The target is a ribonuclease P protein component from a Bacteroidota bacterium: MAGHRNIGSAQSQSFSKAERLNSKKLMDELFNKGSSFVLYPFRVYWMKHEQPVPSKVQVLISVPKKNFPLAVDRNRIKRLMREAYRKNKFLIIDSMNGNEKNLAVAFLFTGKNLSPQNLTPNPSLKQRGMATQKKSSVKNLPQYKLVEEKMIEALNQLSKNSLK

The starting design is a 91-residue minibinder: HKSLKEFLEEIEKSFDGLELKTDDTIEGYFQFKHGLQKFQIAAKKEATGGEGVSEREREQLGPDVTLEQAEAYVLEVLDDFEEAIAKQEAQ

The two are predicted to dock like this:
């Protein structure tokens, strides 16, 4: 499973490797000087920049273990978010085509499924935390319709923020 | 100097030459930096009684996050990232 290649090719509607935010430097800058906003269930970090990258808009999608200890749940949420982004990315790509700068974006799924069960008070248990955190279930996962609706809202906000 | 803060700074620097080749290491790095930022803000808040923490930092930390919780979280995401690195290097 860890070796499962996300074939984000034609099936994912061209959410290609070039479109993925994978630069340590850009991720660091995103936290240090980027902007963010909350559109439940997302927190969205974004920054215009001039570093050479293979795509005008690069995106990272992240689902923290804190709220979803089971990998199957996190992977399902990530698939929903990737699909919603793939189908609607024209909203931000069209906005950025005329911009001389590039855009780095991170979508962090912060939707509350539960309490803060991913934080353990005993650090010695941290290596087993994901195996012992079984609070999430399929019925608590977001539906695609909601994920897409909120992704569209987030992309519209990003388009508005990135003008000029 | 053996504070957790200094330990984490040394660990972060050790990743400077690391190439992120898989989705797991890319997300793992992002989550590690996210947890590290929360820890740094929580530690600053504890040390200053909240006076040295900007509004942007308070928003990034989030409500009701204690230093103990931020510490546990950053160590958890560090372990996860190191596991992702190990899997990457085995390939």
């Amino acid at each position: 499973m860890a070796g499962h290649r996300n074939i984000g090719s034609a099936q994912s509607q061209s959410f290609s490797k070039a479109e993925r935010l994978n630069s340590k430097k850009l991720m660091d800058e995103l936290f240090n000087k980027g902007s963010s906003f909350v559109l439940y269930p997302f927190r969205v970090y974004w920054m215009k920049h001039e570093q050479p990258v293979p795509s005008k808009v690069q995106v990272l999608i992240s689902v923290p273990k804190k709220n979803f200890p089971l990998a199957v749940d996190r992977n399902r949420i990530k698939r929903l978010m990737r699909e919603a982004y793939r189908k609607n990315k024209f909203l931000i790509i069209d906005s950025m085509n005329g911009n001389e700068k590039n855009l780095a974006v991170a979508f962090l799924f912060t939707g509350k499924n539960l309490s803060p069960q991913n934080l353990t008070p005993n650090p010695s248990l941290k290596q087993r935390g994901m195996a012992t955190q079984k609070k999430s279930s399929v019925k608590n996962l977001p539906q695609y319709k909601l994920v897409e609706e909120k992704m569209i809202e987030a992309l519209n906000q990003l388009s508005k923020n990135s003008l000029k | 100097h053996k504070s957790l803060k200094e330990f984490l700074e040394e660990i972060e620097k050790s990743f400077d030459g690391l190439e992120l080749k898989t989705d797991d290491t890319i997300e793992g790095y992002f989550q590690f930096k996210h947890g590290l930022q929360k820890f740094q803000i929580a530690a600053k808040k504890e040390a200053t009684g909240g006076e040295g923490v900007s509004e942007r930092e308070r928003e990034q930390l989030g409500p009701d996050v204690t230093l103990e919780q931020a510490e546990a979280y950053v160590l958890e995401v560090l372990d996860d990232f190191e596991e992702a690195i190990a899997k990457q290097e085995a390939q």

The site spans a target helix carrying Lys24, Met27, Asp28 and Phe31, strands carrying Arg43, Tyr45, Leu60 and Ser62, and nearby loops. It mixes hydrophobic patches with many positive charges. The binder lays its second helix across this surface, with further contacts from its other helices and a loop. All structures and binding outcomes here are predictions, with no measured affinities behind them.

## Round 1: Q37S

With Q37S, in the binder's second helix, the design is expected to be a stronger binder. Gln37 packs against the target's Phe31 and hydrogen-bonds to its backbone. Serine gives up the bond but keeps the packing, and the binder's Arg56 now meets the target's Asn32. A shorter side chain may let the surfaces settle together. This becomes the running best.

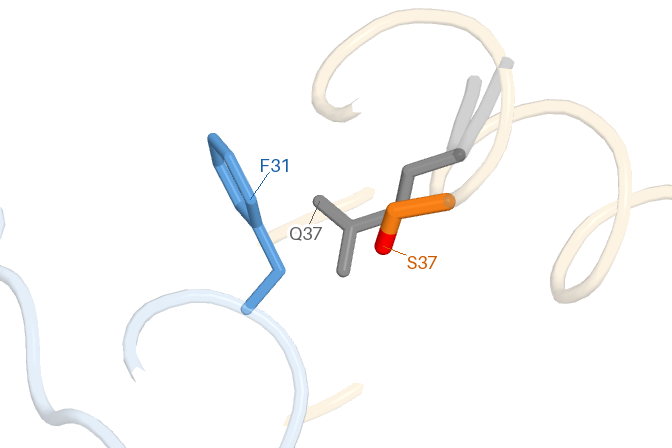
Q37S beside the target's Phe31, with the old side chain in gray, the new one in orange and target residues in blue. Each close-up shows one of several predicted models, with close polar atoms joined by dashes; the discussion ignores those that don't recur across predictions.

## Round 2: Q60H

Q60H, in the third helix, is expected to bind about as well as the running best. Like glutamine, histidine rests on the target's Phe31, and its ring also reaches the target's Tyr45. The added aromatic contact brings no clear benefit, so Gln60 stays.

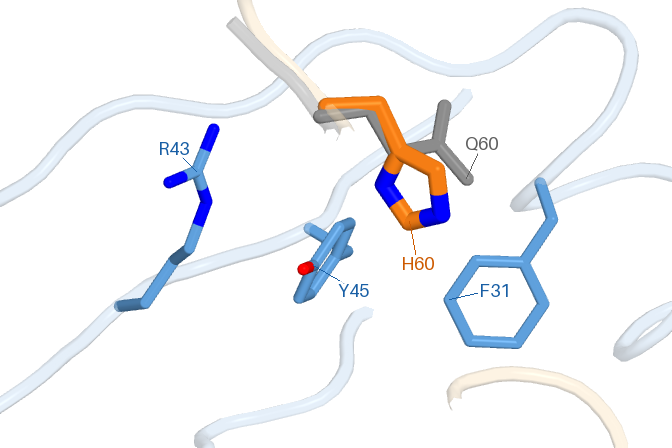
Q60H with the target's Phe31, Arg43 and Tyr45.

## Round 3: K33V

Predicted binding is essentially unchanged by K33V, in the second helix. The binder's Lys33 forms a salt bridge with the target's Asp28 and lies against its Phe31. Valine keeps the latter contact and trades the bridge for packing on the target's Met27. The bridge looks replaceable, but the mutation is not kept.

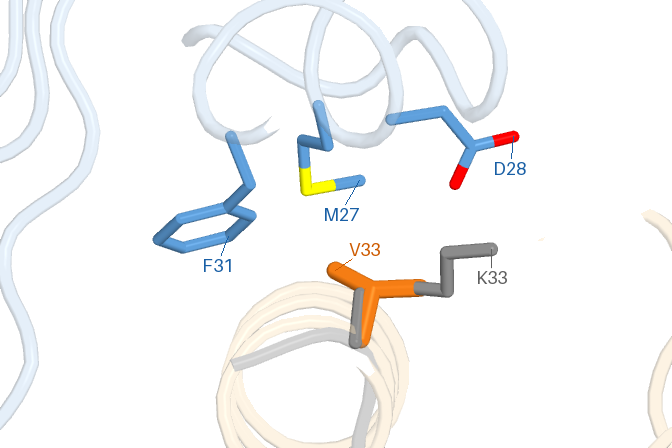
K33V with the target's Met27, Asp28 and Phe31.

## Round 4: E82L

The design carrying E82L, in the fourth helix, is expected to be a stronger binder. Neither glutamate nor leucine touches the target consistently, so the contacts do not explain the gain. Leucine suits helices and might steady the binder's fold, though that is conjecture. Leu82 joins Ser37 in the running best.

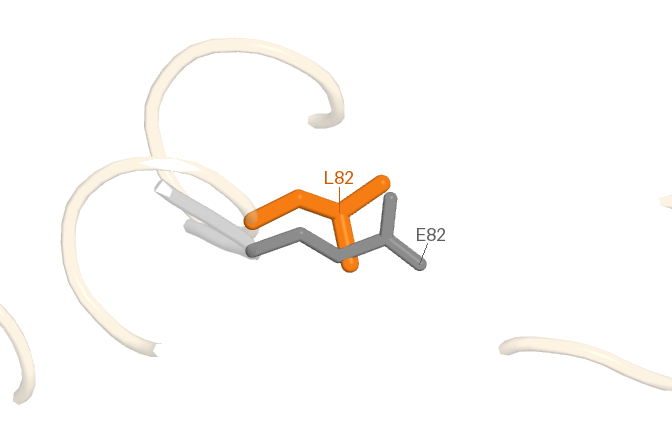
E82L, with no target residue close enough to be drawn.

## Round 5: G17D and S37N

Together, G17D and S37N are expected to make a stronger binder. Position 17, in the loop after the first helix, only grazes the target's Lys24 before and after, though aspartate adds a negative charge near it. Asn37 packs on the target's Phe31 as serine does. Elsewhere, the binder's Glu59 gains a hydrogen bond to the target's Ser36 and a salt bridge to its Arg43. Neither mutation can be credited alone, and both are carried forward.

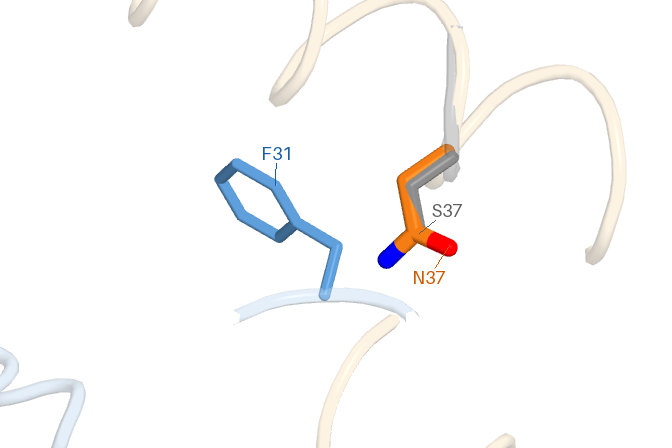
S37N beside the target's Phe31.

## Round 6: L18I and F30I

Combining L18I in the loop with F30I in the second helix gives what is expected to be a much weaker binder. Leu18's backbone hydrogen-bonds to the target's Lys24, which isoleucine hardly reaches. Phe30 sits among the target's Met27, Phe31, Tyr45, Leu60, Ser62 and Ala106, and the smaller isoleucine loses Tyr45, Ser62 and Ala106. An underfilled pocket is a plausible cause, but the loop change may share the blame. Both are dropped.

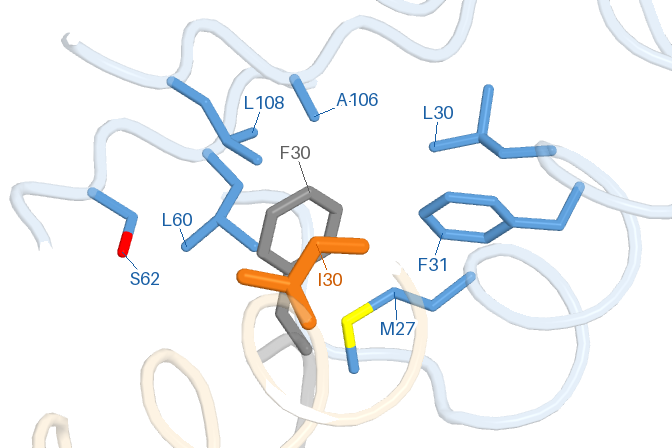
F30I among the target's Met27, Leu30, Phe31, Leu60, Ser62, Ala106 and Leu108.

## Round 7: E59Y

A much weaker binder is expected from E59Y, in the third helix. Glu59 pairs with the target's Arg43 through a salt bridge and a backbone hydrogen bond, and also bonds to the target's Ser36. With tyrosine, no reliable bound arrangement emerges, so its contacts cannot be read. The bulky ring may not fit this polar spot, and Glu59 stays.

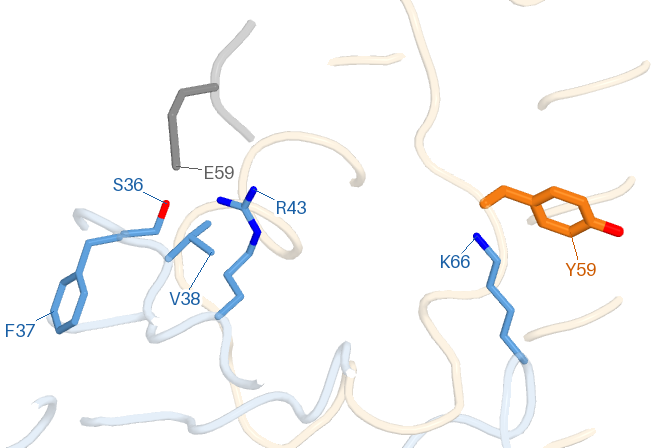
E59Y laid onto the earlier design's pose, with the target's Ser36, Phe37, Val38, Arg43 and Lys66.

## Round 8: Y29R

Y29R, in the second helix, is expected to be a far weaker binder. Tyr29 lies against the target's Lys24, Met27 and Asp28 and hydrogen-bonds to Asp28. Arginine still touches Lys24 and Met27 and forms a salt bridge with Asp28, while the binder's Lys33 loses its own bridge to that residue. The new ion pair apparently cannot replace a flat ring, and a positive charge near Lys24 may add to the cost. Tyrosine is retained.

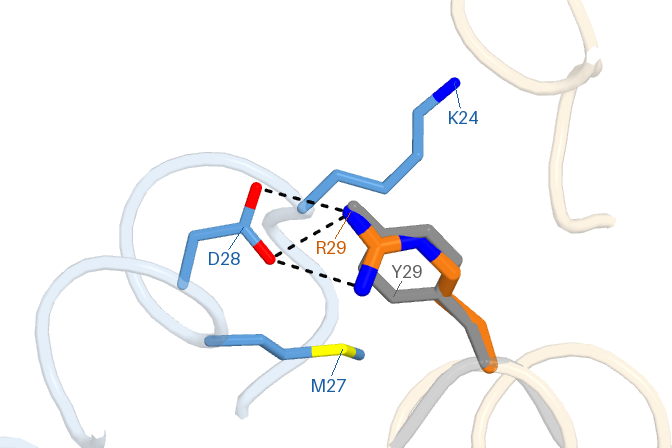
Y29R with the target's Lys24, Met27 and Asp28.

## Round 9: I26L and Y29F

With I26L and Y29F, both in the second helix, the design is expected to be a weaker binder. Leu26 keeps isoleucine's contact with the target's Asn22 and adds Met27, which the binder's Phe30 stops touching. Phe29 preserves the ring but, lacking a hydroxyl, loses both the hydrogen bond and the packing with the target's Asp28. That suggests the hydroxyl matters, although the paired change leaves it uncertain. Neither is kept.

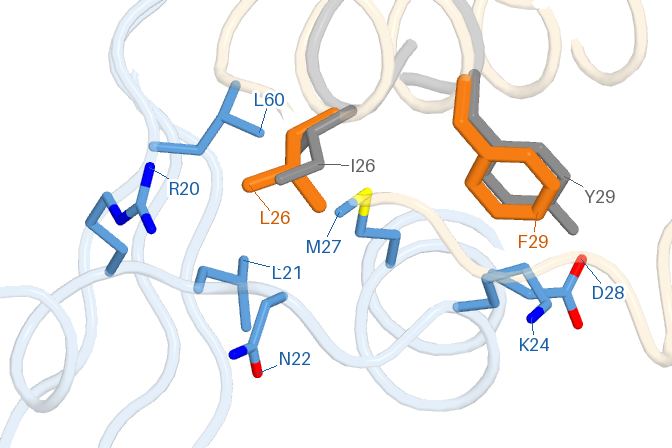
I26L and Y29F with the target's Arg20, Leu21, Asn22, Lys24, Met27, Asp28 and Leu60.

## Round 10: Q31L

Q31L, also in the second helix, leaves expected binding about level. The binder's Gln31 hydrogen-bonds to the target's Ser62 and the backbone of Val63, whereas leucine packs on the neighboring Pro64. Hydrophobic contact may offset the lost bonds. The running best keeps its glutamine.

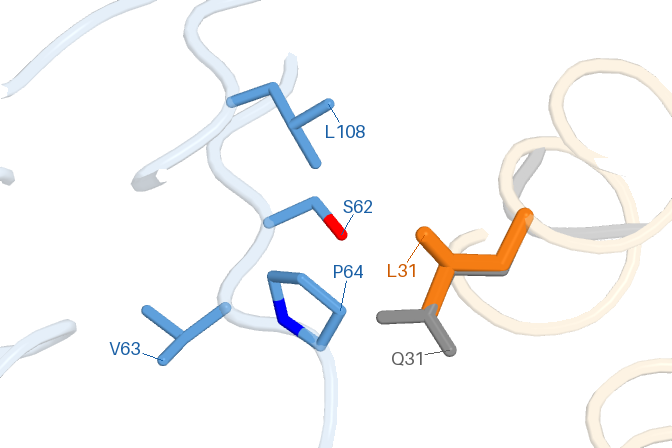
Q31L with the target's Ser62, Val63, Pro64 and Leu108.

## Round 11: F30V and H34M

The pairing of F30V and H34M, a turn apart on the second helix, is expected to be a much weaker binder. Of the pocket that Phe30 fills, valine reaches only the target's Phe31 and Leu60. Methionine keeps His34's packing on the target's Phe31 and Tyr45, but loses Leu108 and the hydrogen bond to Tyr45. Removing adjacent rings probably hollows out the interface, though their shares cannot be separated. Both mutations are discarded.

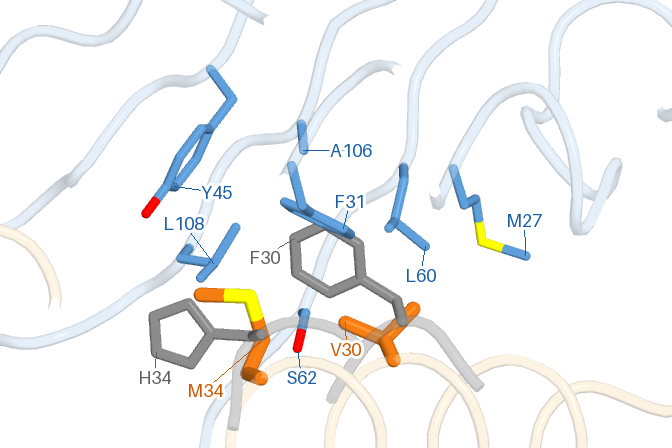
F30V and H34M with the target's Met27, Phe31, Tyr45, Leu60, Ser62, Ala106 and Leu108.

## Round 12: L20A

L20A, in the loop before the second helix, is expected to yield a weaker binder. Leu20 packs against the target's Lys24, and alanine makes no lasting contact. The backbones of the binder's Phe15, Asp16 and Leu18 also lose their hydrogen bonds to that lysine, which instead forms a salt bridge with the binder's Glu12. Leucine seems to hold the lysine in position, and it stays.

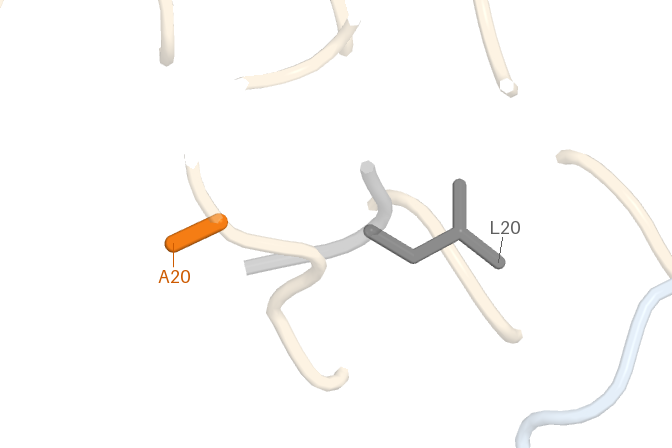
L20A, with the old binder laid onto the new pose and no target residue close enough to be drawn.

## Round 13: L20Q

With L20Q, the result is again expected to be a weaker binder. Glutamine is much closer to leucine in size, yet it too fails to stay against the target's Lys24. The same backbone bonds vanish and the same bridge to the binder's Glu12 appears. Length alone seems insufficient: the lysine's carbon chain probably needs a sizeable hydrophobic partner. The running best is unchanged.

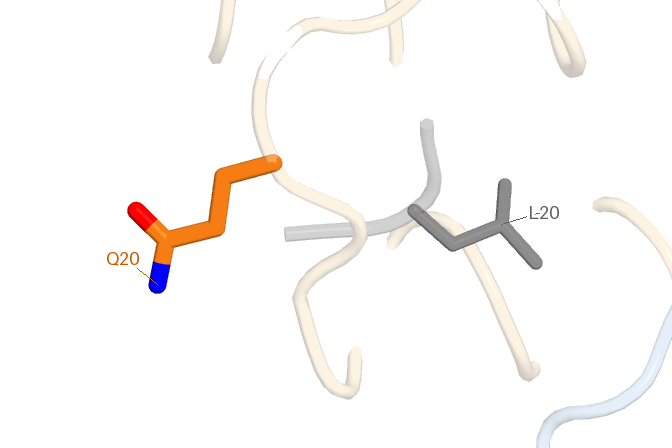
L20Q, with the old binder laid onto the new pose and no target residue near enough to be shown.

## Round 14: E27D and F30R

Making E27D and F30R together in the second helix is expected to give a far weaker binder. Aspartate keeps Glu27's links to the target's Ser62 and Lys78 but no longer reaches the backbone of Val63. Arg30 touches only the target's Phe31 and Leu60, and the binder shifts on the site. A charge in a largely hydrophobic pocket is a likely cause, though the shortened acid may contribute. Both are left behind.

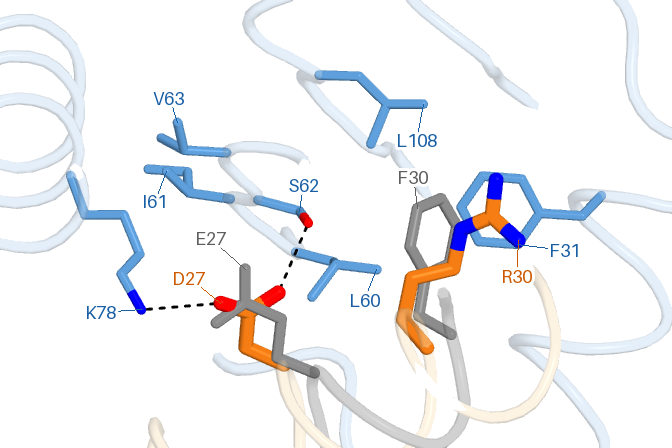
F30R and E27D with the target's Phe31, Leu60, Ile61, Ser62, Val63, Lys78 and Leu108.

## Round 15: E27R

On its own, E27R is expected to produce a much weaker binder. Glu27's hydrogen bonds to the target's Ser62 and Val63 disappear, as does its salt bridge with Lys78. Arginine finds the backbone of the target's Ile61, but brings its positive charge close to the target's Lys78 and Arg82. Turning attraction into repulsion probably explains the drop, and glutamate remains.

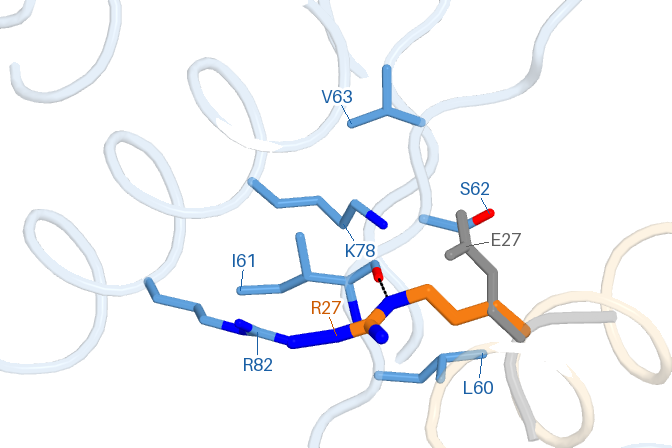
E27R with the target's Leu60, Ile61, Ser62, Val63, Lys78 and Arg82.

## Round 16: D16Y

No real change in binding is expected from D16Y, at the end of the first helix. This position hydrogen-bonds to the target's Lys24 through its backbone, which tyrosine does just as aspartate does. That likely explains why such different side chains fare alike. Asp16 stays.

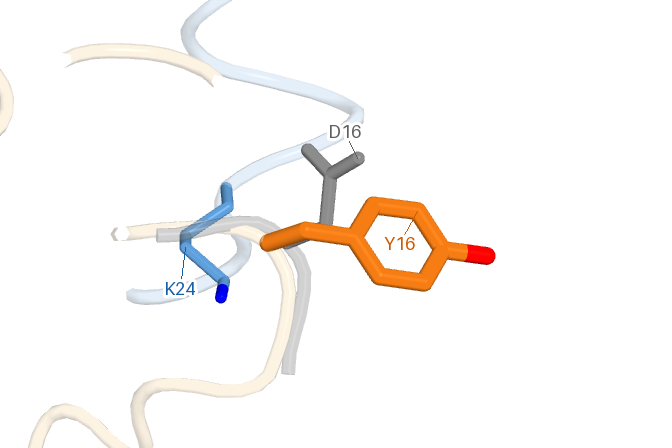
D16Y beside the target's Lys24.

## Round 17: E59Q

E59Q is expected to be about as strong a binder as the running best. Glutamine loses the salt bridge to the target's Arg43 and the hydrogen bond to its Ser36, but keeps the backbone bond to Arg43. Set beside E59Y, this suggests that size and shape matter more here than charge. The mutation is not adopted.

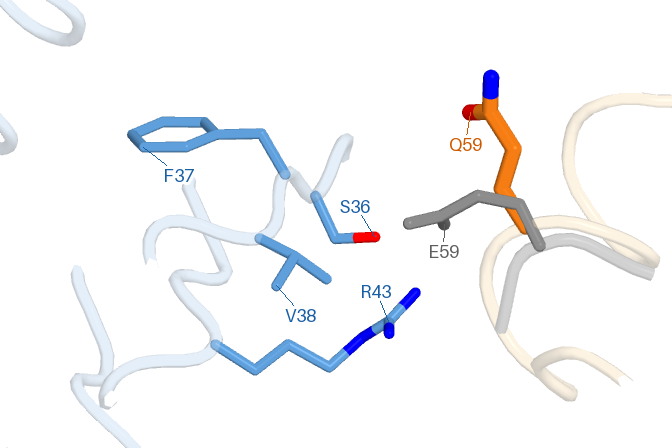
E59Q with the target's Ser36, Phe37, Val38 and Arg43.

## Round 18: N37Y

A weaker binder is expected with N37Y. Tyrosine keeps the packing on the target's Phe31 and adds a hydrogen bond to its backbone, much like the original glutamine. However, the binder's Phe30 and His34 both lose packing on the target's Tyr45, and His34 also loses Leu108. The large ring may prop the helix away from the surface, so Asn37 stays.

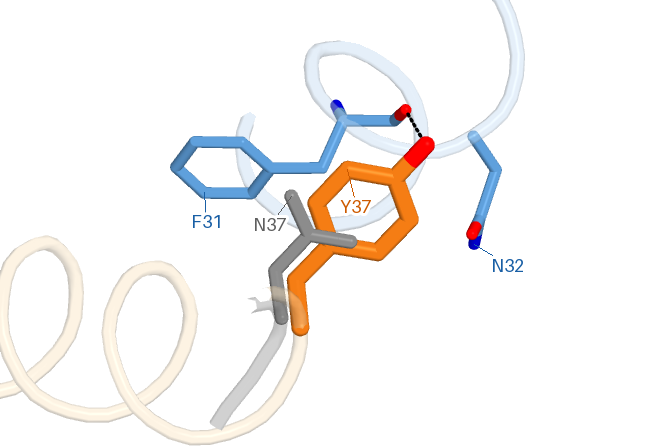
N37Y with the target's Phe31 and Asn32.

## The final design

The best design overall comes from round 5 and differs from the start by G17D, Q37N and E82L. It is expected to be a much stronger binder than the starting design, and its interface is predicted with confidence.

Its sequence is: HKSLKEFLEEIEKSFDDLELKTDDTIEGYFQFKHGLNKFQIAAKKEATGGEGVSEREREQLGPDVTLEQAEAYVLEVLDDFLEAIAKQEAQ

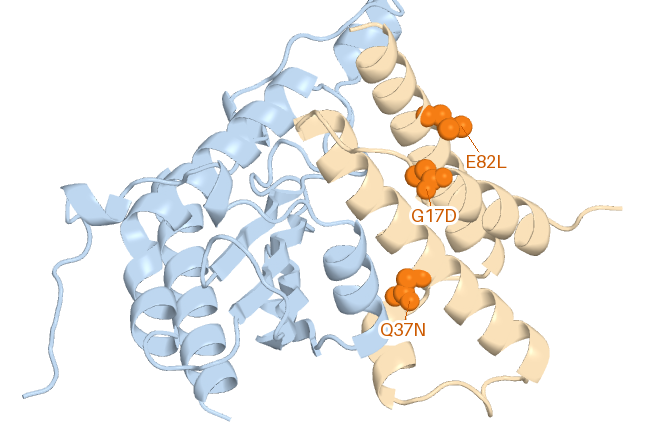
The final complex, with the target in pale blue, the binder in pale orange and the side chains that differ from the start as orange spheres.

## What this target wants

The predictions favor a second helix that presents an acid and a cluster of rings. The binder's Glu27 meets the target's Ser62, Val63 and Lys78, and its Tyr29 combines packing with a hydrogen bond to the target's Asp28. The binder's Phe30 and His34 cover the hydrophobic patch around the target's Phe31 and Tyr45, although these two were only ever changed alongside another position. In the loop, the predictions favor a hydrophobic Leu20, which appears to hold the target's Lys24 against the binder's backbone.

Around that core, they favor a compact serine or asparagine at binder position 37 and glutamate or glutamine at 59. Leucine is preferred to glutamate at 82 for reasons the contacts do not reveal, and Asp17 is supported only together with Asn37. Positions 16, 31, 33 and 60 each tolerate the substitution tried.

The predictions argue against arginine at binder positions 27 and 29, tyrosine at 37 and 59, and a small or polar residue at 20. With less certainty, they also argue against shrinking or charging position 30. An extra hydrogen bond or salt bridge is not enough to make a design better here, especially when it comes at the cost of close packing.